A protein surface that mixes greasy side chains with charged ones sets a binder an awkward problem: it must cover the hydrocarbon without stranding a charge away from water. The site here, on a nucleotidyltransferase domain-containing protein from Nocardia, is such a surface, built mostly from helices.

Target sequence: MTGELFAAAAAITAEFAPDGYGLAYGSHASGLAGPNSDLDLVLIGRQRPEDALMRGLISRVVSLHHAFGLDLDTEVDYRTKLFATHEDVNAAVELRCFDQVDGRFTPGPVVLESWWLNSTEFGRRLLLNALTSEHVFLGGDVQRYRFDRQRAEHGIARLAVSMVGNPSLTIADAVEALSRSSVGACGKDF

Starting minibinder, 64 residues: SKTRIPKEYFGFIVHFLRVVVALSGRDPEDVAYRTLDFLGLNDEFDSDEDRDEYVDDVLEEYNR

Structure prediction before any mutation:
Amino acid sequence: MTGELFAAAAAITAEFAPDGYGLAYGSHASGLAGPNSDLDLVLIGRQRPEDALMRGLISRVVSLHHAFGLDLDTEVDYRTKLFATHEDVNAAVELRCFDQVDGRFTPGPVVLESWWLNSTEFGRRLLLNALTSEHVFLGGDVQRYRFDRQRAEHGIARLAVSMVGNPSLTIADAVEALSRSSVGACGKDF
Amino acid sequence: SKTRIPKEYFGFIVHFLRVVVALSGRDPEDVAYRTLDFLGLNDEFDSDEDRDEYVDDVLEEYNR
């Protein structure tokens, strides 16, 4: 079952992000999905699809949910959730959704725009989650995927160091902690 | 609703909590409240009770 779901998602990835890659994250990737849990999917590519192509992508994702008996999340704007550009990923891993003072990130007011992936704090943090939590690589540009994942892991480490605020704690310590907590189970094959 | 935090963010919060607890060794409950503060999410609750319930949900998932 799970392998067939990820194979179907990989086919969508190959069709709609042929020069990029795709990730499944969330409960299906962690093995904690209920029988009808929606699939958390993001495709990463060079350019955002034109509207007609984006509607085609959404249609394929809807059909995939129907074929596997999964409930769609009707509160999600799939136009903003399903596709990220390389520049969206760059902004996410560079932590452009946080204030930075004297080389440390600080909490600032957060305005969540739930459906806007490209330039919103929500979308950037969602991409960080997809790359650093348990996920399945759905094929594509493996070199770009590994580069993005490594930078995302480094980004999470920088945030963690800033939150803890211990001046003796280094980025290397935080990266090691991330590795030991079993995050970034990249390379899961479907 | 209980919170204005989008449900997709729950996974990120739990994930980040695991990283910070592993890094710091601090009490997971304390880290969870500090994480909400650090991420600027305290205003996404109508009451302290709603926030406490959200933290309980986060900690339940953290402990699975």
């Amino acid at each position: 079952m799970t392998g067939e779901l990820f194979a179907a998602a990989a086919a969508i990835t190959a069709e709609f992000a042929p020069d990029g890659y795709g990730l499944a994250y969330g409960s299906h990737a962690s093995g904690l999905a209920g029988p009808n849990s929606d699939l958390d999917l993001v495709l990463i590519g060079r350019q955002r699809p034109e509207d007609a192509l984006m509607r085609g992508l959404i249609s394929r994702v809807v059909s995939l949910h129907h074929a596997f008996g999964l409930d769609l999340d009707t509160e999600v704007d799939y136009r903003t959730k399903l596709f990220a550009t390389h520049e969206d990923v760059n902004a996410a891993v560079e932590l452009r959704c946080f204030d930075q003072v004297d080389g440390r990130f600080t909490p600032g007011p957060v305005v969540l725009e739930s459906w806007w992936l490209n330039s919103t704090e929500f979308g950037r943090r969602l991409l960080l989650n997809a790359l650093t939590s348990e996920h399945v690589f759905l094929g594509g540009d493996v070199q770009r995927y590994r580069f993005d994942r490594q930078r995302a892991e480094h980004g999470i480490a920088r945030l963690a160091v800033s939150m803890v605020g211990n001046p003796s704690l280094t980025i290397a310590d935080a990266v090691e902690a991330l590795s030991r907590s079993s995050v970034g189970a990249c390379g899961k094959d479907f | 609703s209980k919170t204005r935090i989008p449900k997709e963010y729950f996974g990120f919060i739990v994930h980040f909590l695991r990283v910070v607890v592993a890094l710091s060794g601090r009490d997971p409950e304390d880290v969870a409240y500090r994480t909400l503060d650090f991420l600027g999410l305290n205003d996404e609750f109508d009451s302290d009770e709603d926030r406490d319930e959200y933290v309980d949900d986060v900690l339940e998932e953290y402990n699975r």

All structures and binding outcomes here are computed predictions, and none has been measured. Each mutant is made from, and compared with, the best design so far, called the incumbent.

## Mutant 1

Q: What happens with F12S, V31I, D37Q and G40Q?

A: The mutant is predicted to bind far worse. In the starting design, Phe12 on the binder's first helix rests against target Asn129 and Ile156, while the other changed positions make little contact. Losing that ring is a plausible cause, but the mutant cannot be placed reliably on the target.

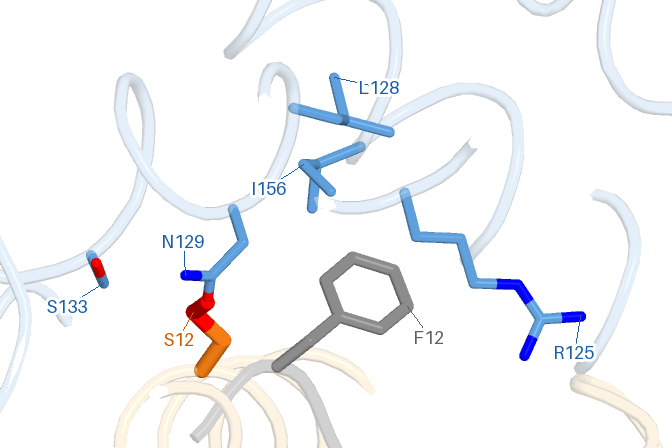
F12S beside target Asn129 and Ile156, with the old side chain gray, the new one orange and target residues blue. Throughout, dashed lines are the polar contacts of just the one model drawn; the text goes by what most predictions agree on, which may be fewer bonds.

## Mutant 2

Q: How do F12Q, F16M, F38L and G40V fare?

A: Predicted binding is far worse, with no trustworthy pose. Besides Phe12, the binder gives up Phe16, which covers target Leu159, Ala160 and Met163, and Phe38, which reaches target Pro107 and Met163 from the second helix. The replacements probably cannot fill the space those rings occupy.

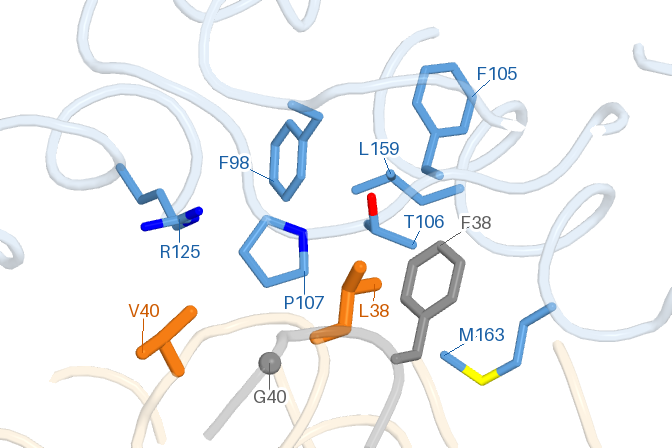
F38L and G40V near target Phe105, Pro107 and Met163.

## Mutant 3

Q: What about H15R with R34Q?

A: This mutant is predicted to bind better and becomes the incumbent. Binder His15 hydrogen-bonds to target Thr132. The longer, positive Arg15 bonds to that residue's backbone, forms a salt bridge with target Glu153 and lies against Leu178. These gains seem to outweigh the hydrogen bonds lost from binder Arg34 to the target's Met163 backbone and from binder Tyr9 to target Arg125.

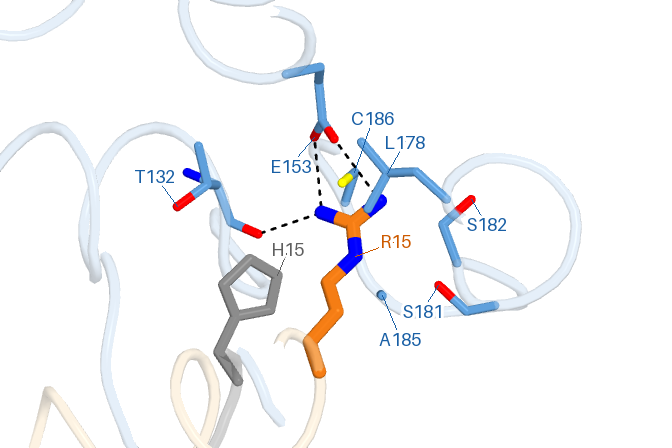
H15R among target Thr132, Glu153 and Leu178.

## Mutant 4

Q: What do F12K, R15E, F16L and F38D do together?

A: They make predicted binding much worse and leave the pose uncertain. Glu15 would put a negative charge where the binder's arginine pairs with target Glu153. Binder Lys12 and Asp38 would bring charges to hydrophobic surface around target Ile156 and Met163. Any of these could be costly.

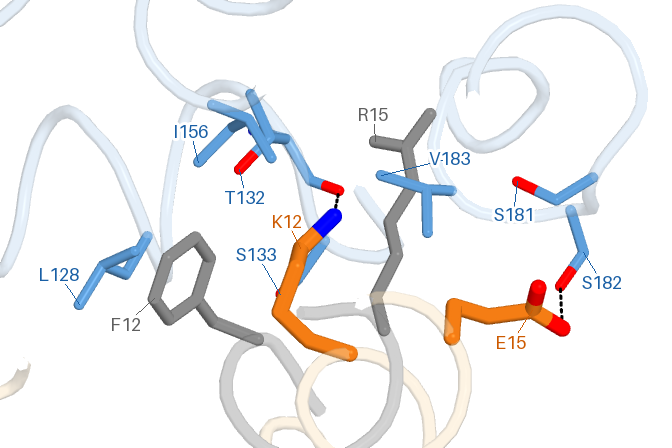
R15E and F12K near target Leu128, Thr132 and Ile156.

## Mutant 5

Q: How does V20W with Q34M compare?

A: It is predicted to bind far worse, and no dependable complex emerges. Binder Val20 sits against target Ala160 and Met163, where tryptophan may simply be too large. Binder Gln34 only grazes the target, making its replacement the weaker suspect.

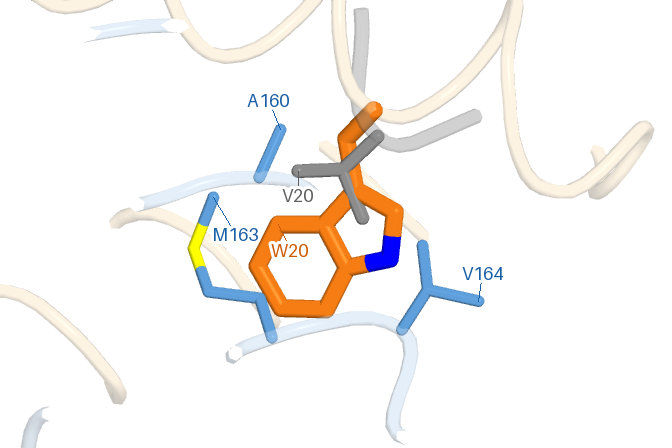
V20W beside target Ala160, Met163 and Val164.

## Mutant 6

Q: And if V20W comes with F38L?

A: Again, modelled binding is far worse and the pose unresolved. The shared tryptophan strengthens the crowding explanation. However, F38L also removes a ring from target Pro107, Leu159, Ser162 and Met163, so the blame cannot be divided.

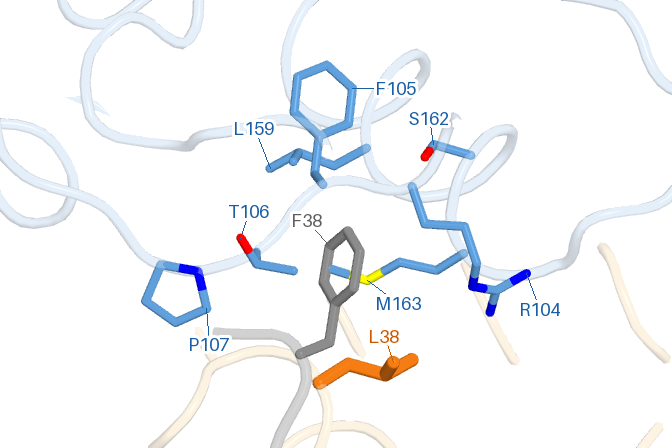
F38L near target Pro107, Leu159 and Met163.

## Mutant 7

Q: What follows from Y9L, V19A, S24T and E44Q?

A: The mutant is expected to bind much worse. Binder Tyr9 lies against target Arg125 and Leu128, whereas Leu9 meets target Phe122 instead. Binder Ala19 still reaches target Leu178, with less hydrocarbon to offer, and Thr24 stays on target Val164. Binder Arg26 also loses its hydrogen bond to that valine's backbone. Several modest losses may be adding up.

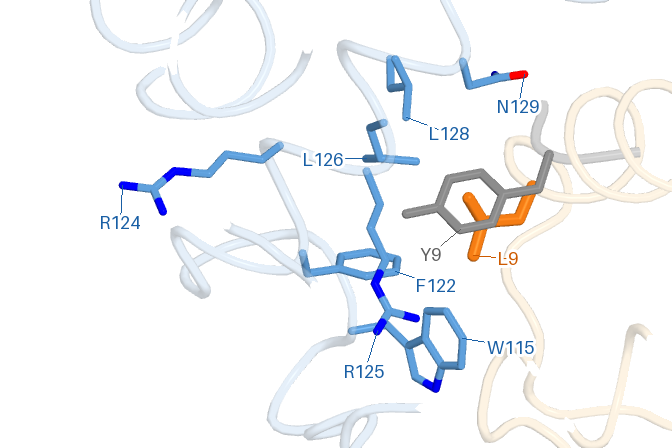
Y9L among target Phe122, Arg125 and Leu128.

## Mutant 8

Q: Where do R15Q, F16H, V31M and D37W lead?

A: To far worse predicted binding. Binder Gln15 keeps the hydrogen bond to the target's Thr132 backbone but, being neutral, loses the salt bridge. The more polar His16 stays on target Leu159 and Met163 while giving up Ile156 and Ala160. Binder Met31 and Trp37 find little to touch, so they probably offer no compensation.

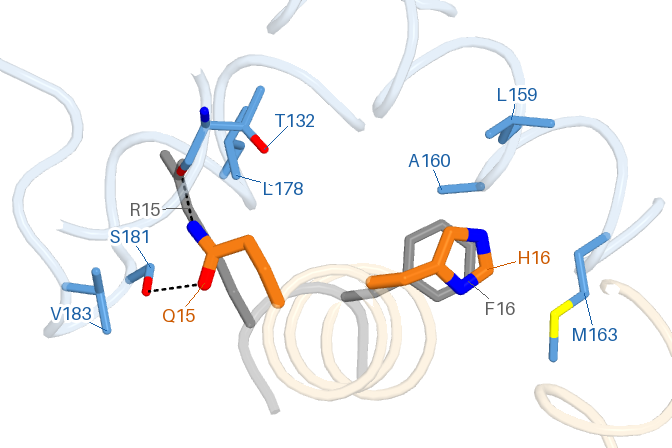
R15Q and F16H near target Thr132, Leu159 and Met163.

## Mutant 9

Q: What is the effect of F12R, V19S, T35L and F38K?

A: Computed binding is far worse, without a credible pose. Positive charges replace the rings covering target Leu128, Ile156 and Met163, and serine replaces the valine on target Leu178. The likely trouble is that polar groups gain little from leaving water for these greasy surfaces.

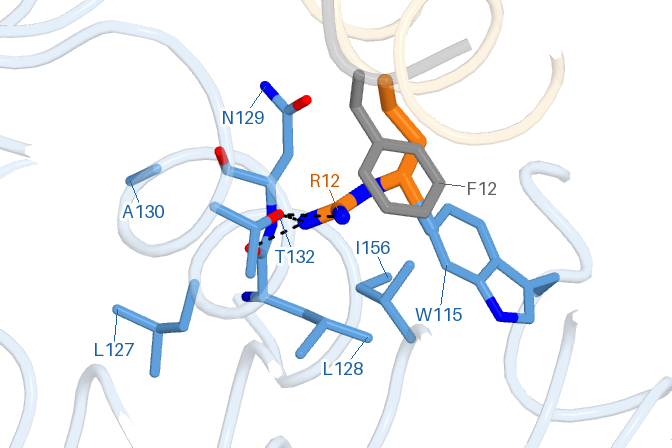
F12R beside target Leu128, Asn129 and Ile156.

## Mutant 10

Q: How do the aromatic swaps Y9W and F12Y turn out?

A: The pair is predicted to bind far worse. Binder Trp9 merely brushes target Asn129, losing the tyrosine's contacts with Arg125 and Leu128. Binder Tyr12 also meets target Asn129, leaving Leu128 and Ile156. Its added hydroxyl may suit that hydrophobic spot poorly, though neither change is tested alone.

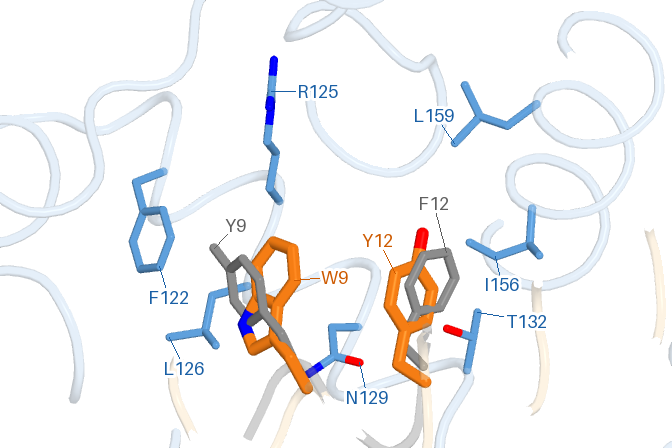
F12Y and Y9W near target Arg125, Asn129 and Ile156.

## Mutant 11

Q: What if Y9W comes with G11L, T35I and E61R?

A: Predicted binding is better, and all four changes enter the incumbent. Binder Trp9 now lies against target Arg124, Leu128 and Asn129. Leu11 reaches target Ser30 and Leu32, where glycine had no steady contact, and Ile35 settles on target Met163, which threonine only skimmed. Binder Arg61 hardly engages. Added hydrophobic contact is a reasonable explanation, and the result points toward F12Y as the previous mutant's problem.

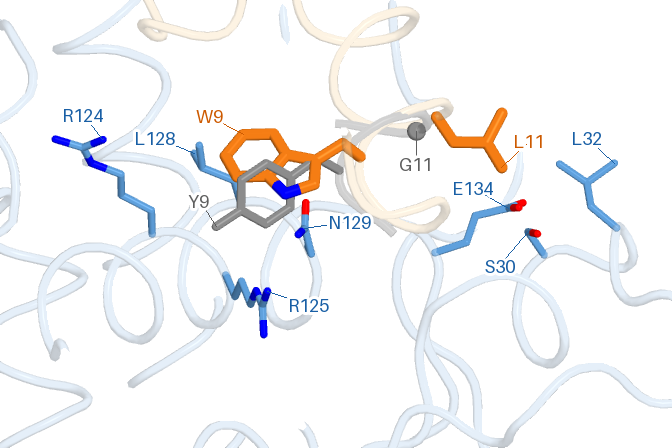
Y9W and G11L with target Ser30, Leu32, Arg124 and Leu128.

## Mutant 12

Q: How does the binder respond to R15V, I35V, F38H and G40D?

A: It is predicted to bind much worse. Binder Val15 touches target Ser133 and Val183 but cannot reproduce arginine's hydrogen bond or salt bridge. His38 keeps target Met163, as does Val35, but loses target Phe105 and Leu159. A new salt bridge from binder Arg61 to target Glu134 apparently cannot make up the difference.

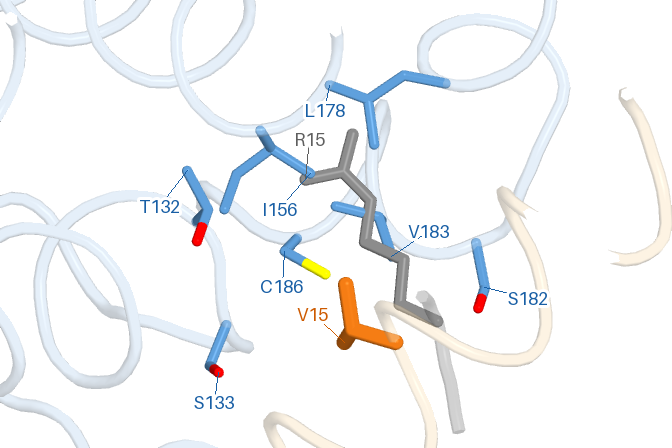
R15V near target Thr132, Ser133 and Val183.

## Mutant 13

Q: What comes of P6Q, F12N, V19M and V31I?

A: Modelled binding is far worse. Small, polar Asn12 only skims the target, where the binder's phenylalanine pressed on target Leu128 and Ile156. Binder Met19 trades target Ala177 for Ile156 and Ala160, while binder Arg26 loses its hydrogen bond. The missing ring is again a leading suspect.

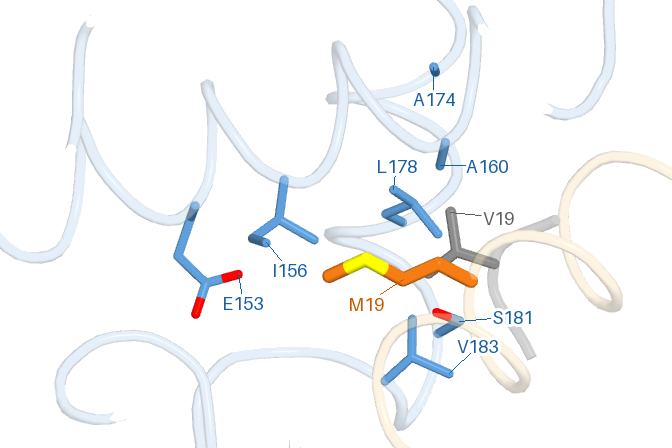
V19M among target Ile156, Ala160 and Leu178.

## Mutant 14

Q: What about L11Q, F16H, V19K and L39E?

A: This mutant is predicted to bind far worse, and its pose shifts. Binder Gln11 leaves target Ser30 and Leu32, His16 leaves target Ala160, and Lys19 brings a charge beside target Ile156 and Leu178. Binder Glu39 gains a salt bridge with target Arg125, but Trp9 and Phe12 both slip off target Leu128. The disturbed packing probably outweighs the new ion pair.

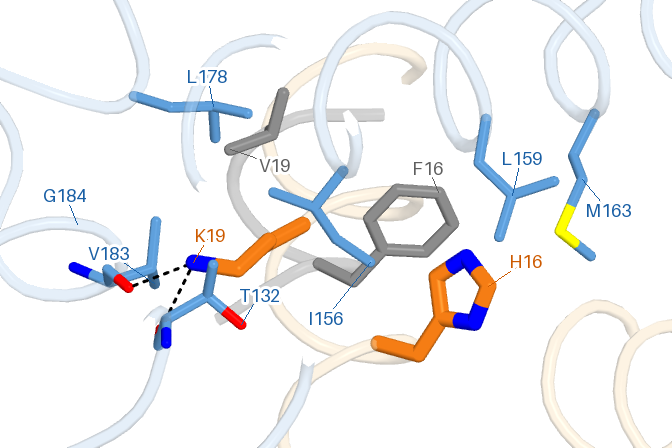
V19K and F16H near target Ile156, Leu159 and Leu178.

## Mutant 15

Q: How do F12E and L39K play out?

A: Predicted binding is much worse. Binder Lys39 gains a backbone hydrogen bond with target Arg125, but Glu12 makes only glancing contact, and neither it nor binder Trp9 holds target Leu128. A carboxylate seems a poor substitute for a ring that covers hydrocarbon.

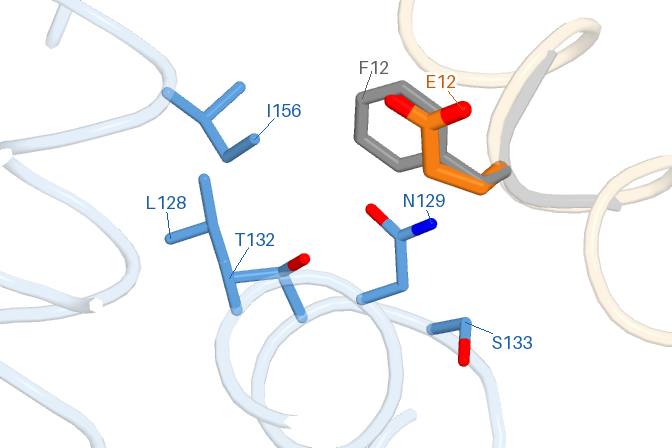
F12E beside target Leu128, Ser133 and Ile156.

## Mutant 16

Q: What happens with E8L and R15F?

A: The mutant is expected to bind far worse. Binder Leu8 escapes glutamate's charge conflict with target Asp40 and finds target Trp116 and Leu126. Phe15 lies against target Leu178, Ser181 and Ser182 but forfeits arginine's polar bonds, and binder Trp9 and Phe12 lose target Leu128. Extra hydrophobic contact apparently cannot replace those particular interactions.

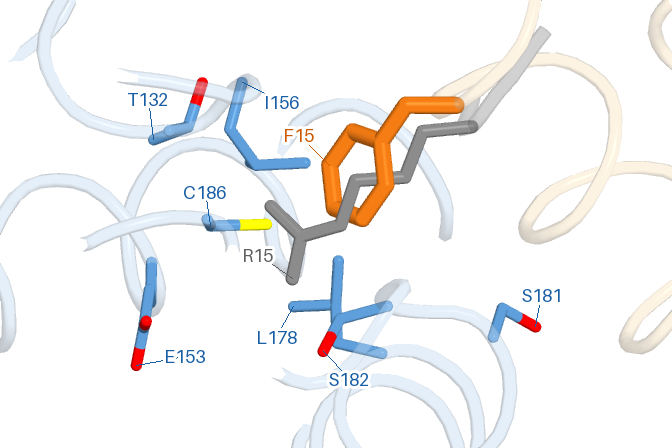
R15F among target Glu153, Leu178 and Ser181.

## Mutant 17

Q: How do K2R, E8G, W9Y and D37E compare?

A: They give better predicted binding and a new incumbent. Binder Gly8 gives up packing against target Tyr25 and Asn129 but removes a negative charge near target Asp40. The restored Tyr9 keeps target Leu128 and makes a backbone hydrogen bond with Asn129. Binder Arg2 and Glu37 have little or no contact. Relieved repulsion and the new bond may both contribute.

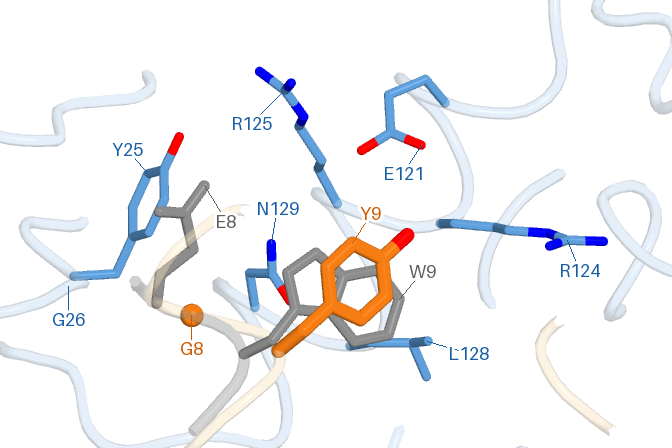
W9Y and E8G near target Tyr25, Leu128 and Asn129.

## Mutant 18

Q: What do G8E and R26E do?

A: They make predicted binding far worse. Binder Glu8 regains target Tyr25 but again sits near target Asp40, and binder Tyr9 loses its backbone hydrogen bond. Glu26 loses both the packing and the hydrogen bond that arginine makes with target Val164. The result fits the idea of repulsion at position 8, though either change could be responsible.

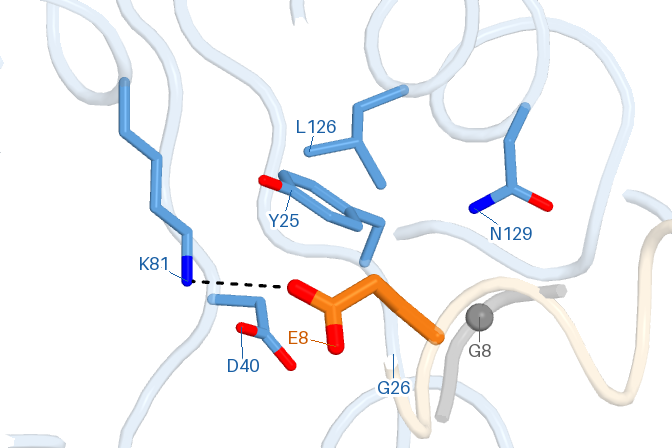
G8E beside target Tyr25, Asp40 and Asn129.

## What this target wants

The best design is mutant 17, which is predicted to bind far better than the start and has a confidently modelled interface. It carries K2R, E8G, G11L, H15R, R34Q, T35I, D37E and E61R.

Final sequence: SRTRIPKGYFLFIVRFLRVVVALSGRDPEDVAYQILEFLGLNDEFDSDEDRDEYVDDVLERYNR

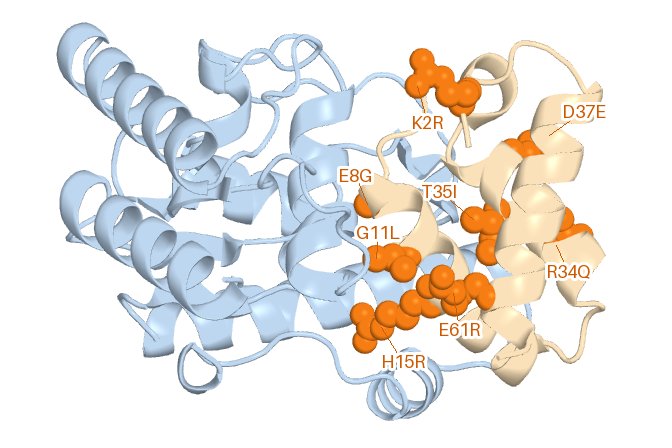
The final complex, with the target pale blue, the binder pale orange and side chains that differ from the start as orange spheres.

The predictions favor a hydrophobic stripe along the binder's first helix. Tyr9 and Phe12 cover target Leu128, with Phe12 also on target Ile156. Phe16 lies on target Leu159 and Ala160, and Val19 and Leu23 gather around target Ala177. From the second helix, Ile35 and Phe38 close over target Met163. Position 9 accepts tyrosine or tryptophan, whereas every mutant replacing phenylalanine at 12, 16 or 38 is predicted to bind far worse, though always alongside other changes.

Around that stripe, the predictions favor long, positive hydrogen-bond donors: binder Arg15 for target Glu153 and the nearby backbone, despite the proximity of target Arg149, and binder Arg26 for the backbone of target Val164. They argue against polar or charged replacements in the hydrophobic core, tryptophan's bulk at binder position 20, and an acid at binder position 8 facing target Asp40.